The target is a CULT domain-containing protein from Magnetospirillum. The site on it is built mainly from strands, with hydrophobic side chains and several charged ones.

Target sequence: MPLDAGGQNSTQMVLAPGASIFRCRQCGQTISRHDWLLPMGGDHEHVVFNPAGMIFCVWCFSLAQGLRLIGAPSGEFSWFKGYDWTIALCGQCGSHLGWHYEGGSQPRTFFGLIKDRLAEGPAD

Starting nanobody (VHH) sequence: EVQLVESGGGLVQPGGSLRLSCAASGSISRFKAMAWYRQAPGKGRELVAGINRHGQTGYADSVKGRFTISRDNAKNTLYLQMNSLRPEDTAVYYCAFISSPDPDDESGIYWGQGTLVTVSS

This is the structural model for those sequences.
């Protein structure tokens, strides 16, 4: 599992000096990094609508940490063709931060995170 | 910059239909989605229907099955087909071209002037 500190499966990448970090906007949990942005289909940013008519600005990341993934992957209403999604909550406060996508190719997995539920700042 | 011109609003009886249009002029390449919002008297502006650049759509539960959003990329025009209209659909309808849906980013949505739809006997 790609979860961090509370989980057993953290992956840590060497980051460039000055790289910024994304934290849960609600509680400050470290979630991802600017260097991990992933241009799915040529753009890391995707504006999408769920079946209930909610609009999201989703930023795609190759890696994320500090999340809790809920349930089994589902292909229903997936915004990314070929990928199944699992709901991703902040592992500390439970805020819904986005989705983990798996079962696709190039990449096999990634995270789609809701931009306005993250706060970007300097690495501490 | 971009200008948005809505048309197609008016007075209609319950059960009737209207088709709203929103023609865009100027450069629209930066917009990631287009949508219709509405605002009834005394209420906040709410999303009615949206479509992104990949053709994926979303609808408010209150209009699902009755309203259809579509676009004509050659004409830079957004449409809303409204069928089986009810008095509760009475509102000013706004088209929106969206570069960022973040409510704290006031420059992320470009709004039309609005067109009034009244559903009344």
């Amino acid at each position: 599992m790609p979860l961090d500190a509370g989980g057993q499966n953290s992956t840590q990448m060497v980051l460039a000096p000055g790289a910024s970090i994304f934290r849960c906007r609600q509680c400050g949990q470290t979630i991802s990094r600017h260097d991990w942005l992933l241009p799915m289909g040529g753009d890391h940013e995707h504006v999408v609508f769920n079946p209930a008519g909610m609009i999201f600005c989703v930023w795609c990341f190759s890696l994320a940490q500090g999340l809790r993934l809920i349930g089994a992957p589902s292909g229903e209403f997936s915004w990314f063709k070929g990928y199944d999604w699992t709901i991703a909550l902040c592992g500390q406060c439970g805020s819904h931060l986005g989705w983990h996508y798996e079962g696709g190719s190039q990449p096999r997995t990634f995270f789609g995170l809701i931009k306005d539920r993250l706060a970007e700042g300097p690495a501490d | 910059e971009v200008q948005l011109v809505e048309s197609g609003g008016g007075l209609v009886q319950p059960g009737g239909s209207l088709r709203l249009s929103c023609a865009a002029s100027g450069s629209i390449s930066r917009f990631k989605a287009m949508a219709w919002y509405r605002q009834a008297p005394g209420k906040g502006r709410e999303l009615v229907a949206g479509i992104n650049r990949h053709g994926q759509t979303g609808y408010a539960d209150s209009v699902k099955g009755r309203f259809t959003i579509s676009r004509d990329n050659a004409k830079n025009t957004l449409y809303l087909q409204m069928n089986s209209l009810r008095p509760e659909d009475t509102a000013v309808y706004y088209c929106a071209f969206i570069s960022s849906p973040d409510p704290d980013d006031e420059s992320g949505i470009y709004w039309g002037q609005g067109t009034l739809v009244t559903v009344s006997s």

The site includes the target's hydrophobic V47, F49, I55 and W79, acidic D43 and E45, and basic R25. Numbering is sequential along each chain rather than by an antibody scheme, and residues belong to the binder unless marked as the target's. All structures and outcomes here are computed, and none is measured in an experiment. Each candidate is built on and compared with the current lead, initially the starting design.

## Candidate 1: S99→G

What does removing a small CDR3 side chain with S99→G do?

Result: The change is predicted to be tolerated, with no gain, and is not kept. Serine only grazes target E45 and glycine makes no lasting contact, so little seems to be at stake.

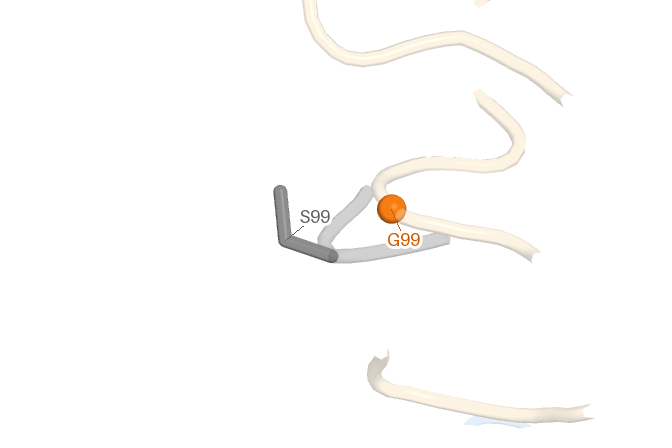
S99→G, with the old side chain gray and the new orange; target residues, blue in the close-ups, are too distant to appear here. Dashes in these pictures mark polar contacts in a single prediction; the text goes by what most predictions agree on, which may be fewer bonds.

## Candidate 2: Q56→G

How does Q56→G, in CDR2, fare?

Result: It ranks about the same, and Q56 stays. Glutamine's packing and hydrogen bond with target W79 disappear. The pose shifts and H54 gains a hydrogen bond to target D43, which may offset the losses.

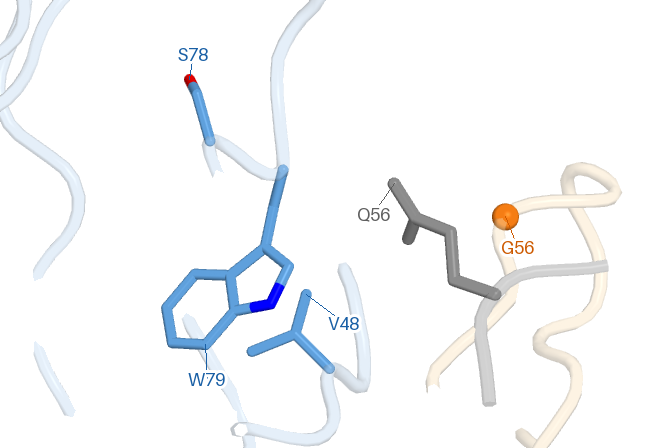
Q56→G beside target V48, S78 and W79.

## Candidate 3: S100→R

What follows when S100→R puts a long, positive side chain in CDR3?

Result: Predicted affinity rises, and this becomes the current lead. Serine has no consistent contact, whereas arginine forms a salt bridge with target E45 and rests against target C57 and K115. These gains apparently outweigh that lysine's like charge.

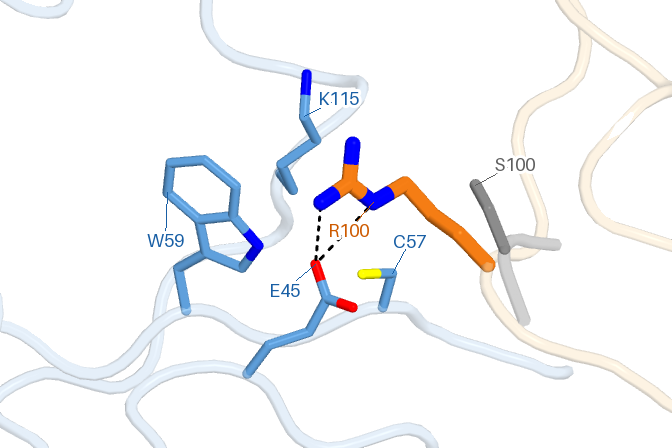
S100→R with target E45, C57, W59 and K115.

## Candidate 4: G50→L and H54→T

How do G50→L and H54→T act together in CDR2?

Result: The candidate ranks far lower and is dropped. Both positions go from glancing contact to packing, leucine against target V47, F49 and I55, and threonine against target H46. However, the pose shifts, and K32, A33 and L47 each lose packing. Leucine may crowd the interface, though neither change is tested alone.

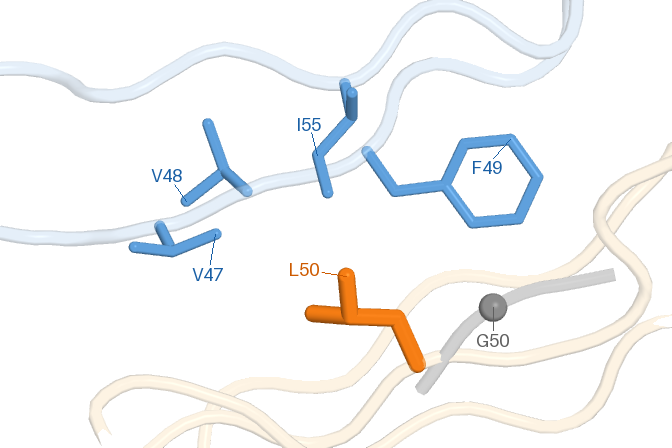
G50→L facing target V47, V48, F49 and I55.

## Candidate 5: A33→V

What does a modest enlargement in CDR1, A33→V, bring?

Result: It is predicted to be damaging, so alanine stays. Valine meets the same target residues, V47 and F49, but the binder moves and K32 loses its salt bridge to target D43. New hydrogen bonds from H54 do not appear to compensate.

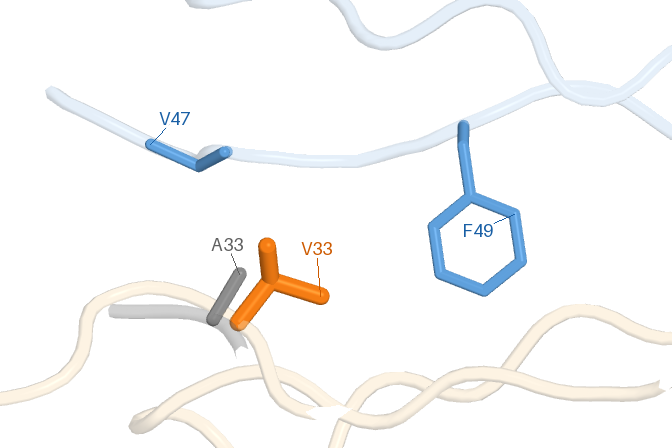
A33→V against target V47 and F49.

## Candidate 6: A33→I

What about the longer isoleucine, A33→I?

Result: Predicted affinity falls, and the current lead stands. Isoleucine adds target V48 to alanine's contacts, yet the pose again shifts and the same salt bridge breaks. Branched side chains probably need more room than this position offers.

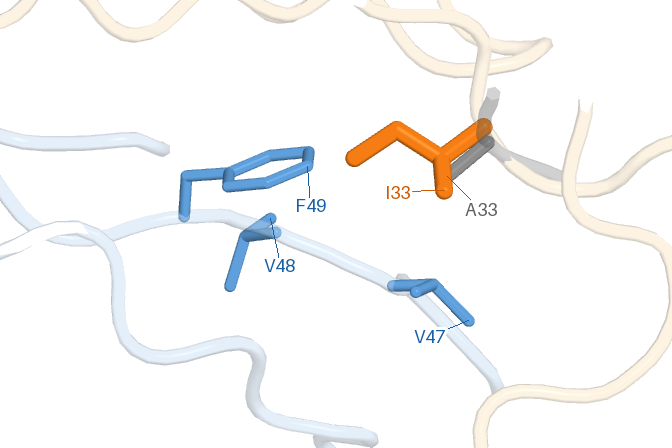
A33→I with target V47, V48 and F49.

## Candidate 7: N52→P and Y59→P

How does CDR2 respond to N52→P with Y59→P?

Result: The pair ranks far lower and is discarded. In the current lead, N52 hydrogen-bonds to the backbone of target V47, while Y59 now only skims target P51, A52 and G53. The variant cannot be placed reliably, perhaps because proline restricts the backbone and lacks an amide hydrogen.

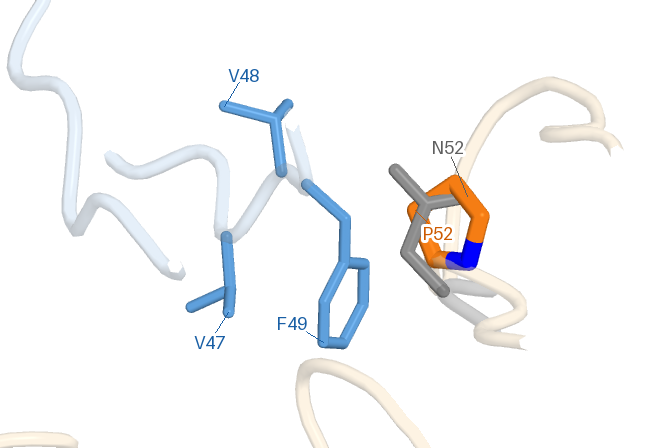
N52→P near target V47, V48 and F49.

## Candidate 8: Y59→R

What happens when Y59→R trades a CDR2 ring for a positive charge?

Result: This candidate ranks lower and is set aside. Tyrosine's faint contacts give way to a backbone hydrogen bond with target G53, while I98 loses its packing against target I55. That loss may contribute, but the cause is unclear.

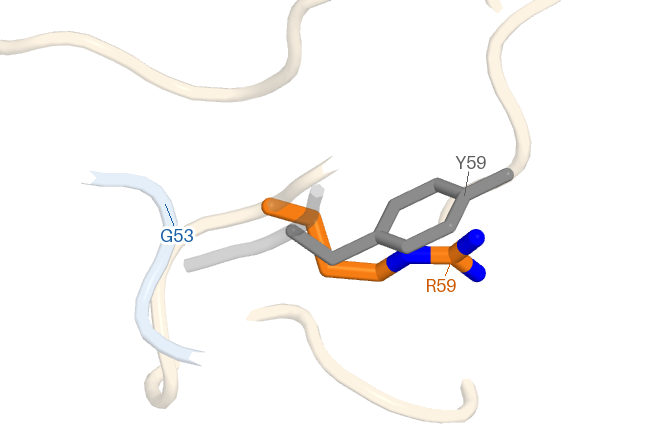
Y59→R beside target G53.

## Candidate 9: Y59→S

How does the smaller Y59→S compare?

Result: Predicted affinity holds about level, and tyrosine is retained. Serine makes the same backbone bond to target G53 as arginine, so that bond cannot explain their different outcomes. The aromatic ring itself seems dispensable.

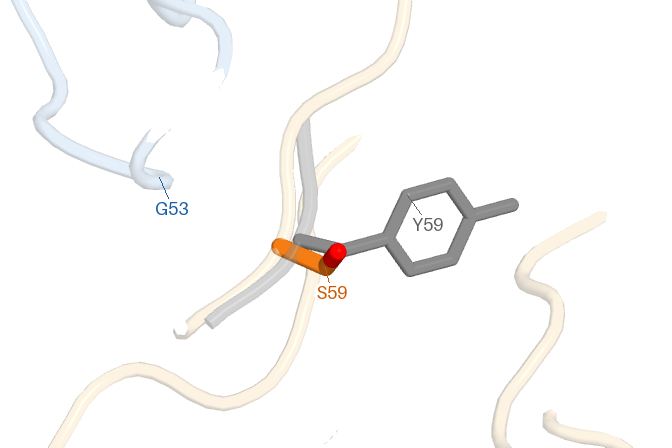
Y59→S beside target G53.

## Candidate 10: A33→W and Q56→F

What comes of two aromatics, A33→W in CDR1 and Q56→F in CDR2?

Result: They are predicted to be severely damaging and are not kept. No dependable pose emerges to show what replaces alanine's packing or glutamine's bond to target W79. Crowding at position 33 would fit the valine and isoleucine results, but phenylalanine may also contribute.

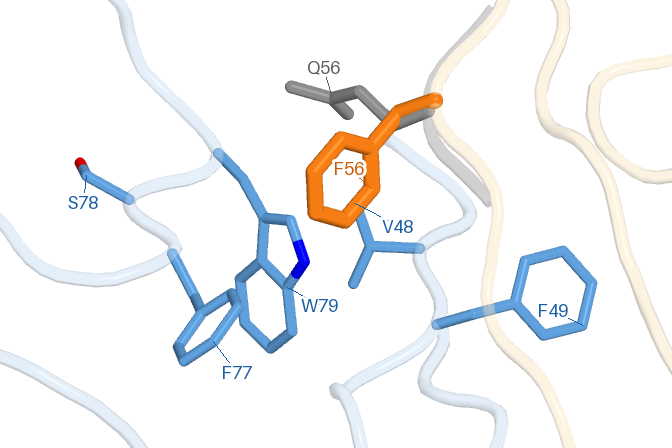
Q56→F laid onto the current lead's pose, with target V48, F49, F77, S78 and W79.

## Candidate 11: A33→W and G50→F

What if A33→W is paired with G50→F in CDR2?

Result: Predicted affinity falls sharply, leaving the current lead in place. Both original residues lie by target F49, and the variant has no trustworthy pose. Two large rings may not fit there, although their separate effects are unknown.

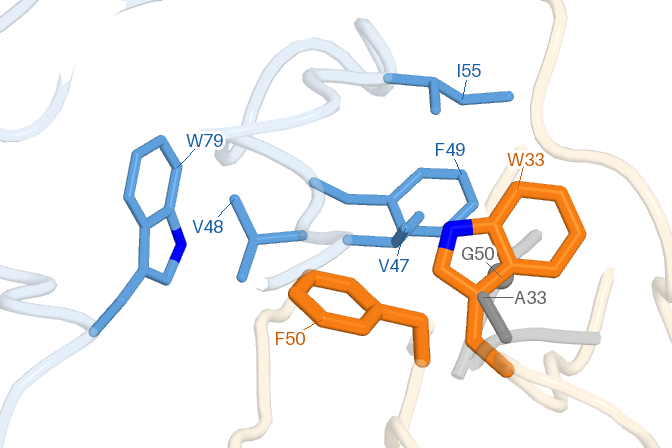
A33→W and G50→F with target V47, V48, F49, I55 and W79.

## Candidate 12: H54→N and G58→V

Where do the CDR2 changes H54→N and G58→V leave the design?

Result: It ranks higher, and both are carried forward. Position 54 swaps a light touch on target H46 for one on target W79. Valine packs against target F49 and P51, where glycine offers little. R53 gains a salt bridge to target D43, while N52 and K64 lose hydrogen bonds. Better hydrophobic coverage is a plausible reason, but the credit belongs to the pair.

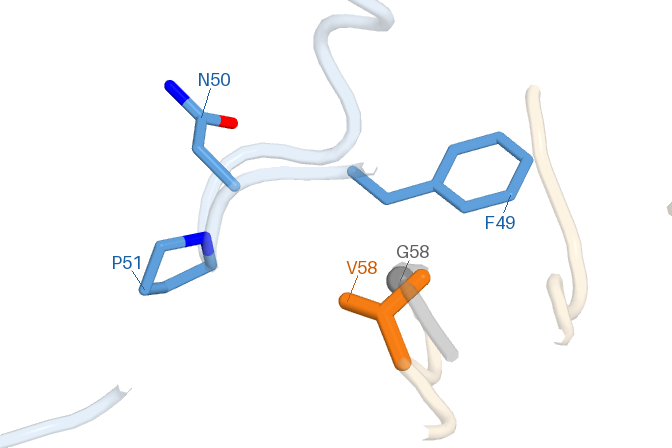
G58→V with target F49, N50 and P51.

## Candidate 13: I109→W

What is the effect of I109→W in CDR3?

Result: The change is predicted to be advantageous and joins the current lead. Isoleucine has no stable contact, but tryptophan reaches target I55. Its broad ring probably buries more hydrophobic surface, even though A35 loses contact with target F49.

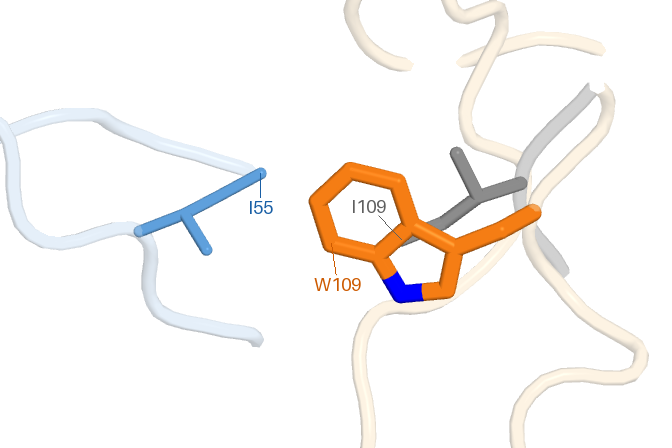
I109→W beside target I55.

## Candidate 14: N52→W

What does tryptophan do in CDR2, as N52→W?

Result: This candidate ranks far lower, so N52 remains. Asparagine by now only brushes target V47 and V48, and the variant yields no reliable pose. Light contact need not mean spare room, and the ring is probably too large.

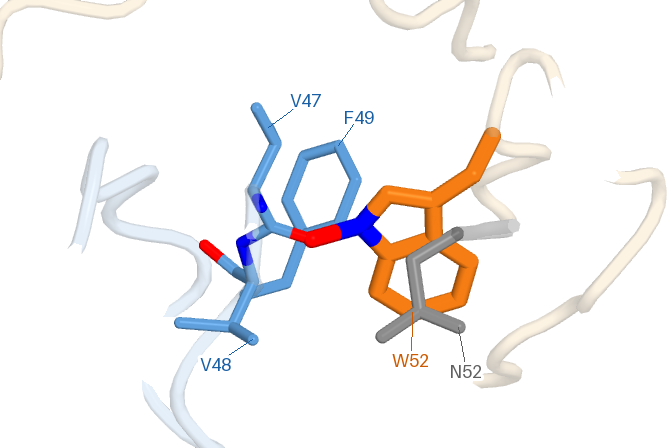
N52→W near target V47, V48 and F49.

## Candidate 15: K32→S and S99→Q

How does K32→S in CDR1 combine with S99→Q in CDR3?

Result: Predicted affinity falls steeply, and neither change is kept. Serine still touches target V47 but lacks lysine's salt bridges to target D43 and E45, and R53 loses its bridge too. Position 99 goes from marginal contact to none that persists. Lost charge pairing is the likely cause, though K32→S is not tested alone.

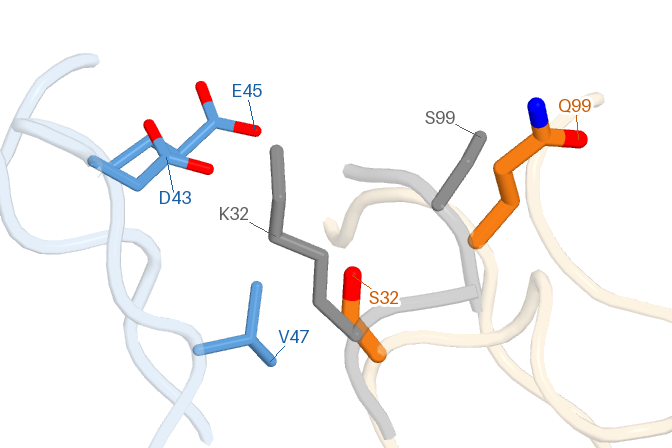
K32→S and S99→Q with target D43, E45 and V47.

## What the predictions favor

The best design carries S100→R, H54→N, G58→V and I109→W. It ranks far higher than the start, and its interface is predicted with confidence.

Final sequence: EVQLVESGGGLVQPGGSLRLSCAASGSISRFKAMAWYRQAPGKGRELVAGINRNGQTVYADSVKGRFTISRDNAKNTLYLQMNSLRPEDTAVYYCAFISRPDPDDESGWYWGQGTLVTVSS

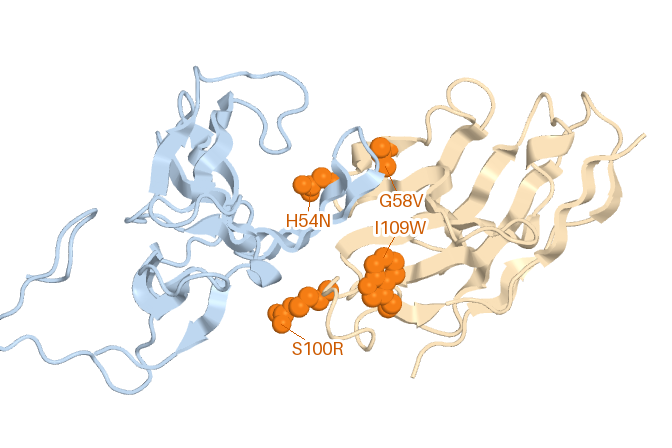
The final complex, with the target pale blue, the binder pale orange and the side chains that differ from the start as orange spheres.

The predictions favor hydrophobic packing on the target's strands, supported by complementary charges. A33, L47 and V58 cover target F49, while I98, P101 and W109 gather on target I55. Positive K32, R53 and R100 pair with the acidic patch of target D43 and E45, and negative D104 pairs with target R25. Positions 56 and 99 tolerate glycine, and position 59 accepts serine but fares worse with arginine.

Added size is favored at positions 100 and 109, and at 58 alongside N54. The models prefer alanine at 33, asparagine over tryptophan at 52 and, judging only from paired changes, glycine at 50. They argue against bulk at those three positions, paired prolines in CDR2, and changes that strip positive charge from beside the target's acidic patch.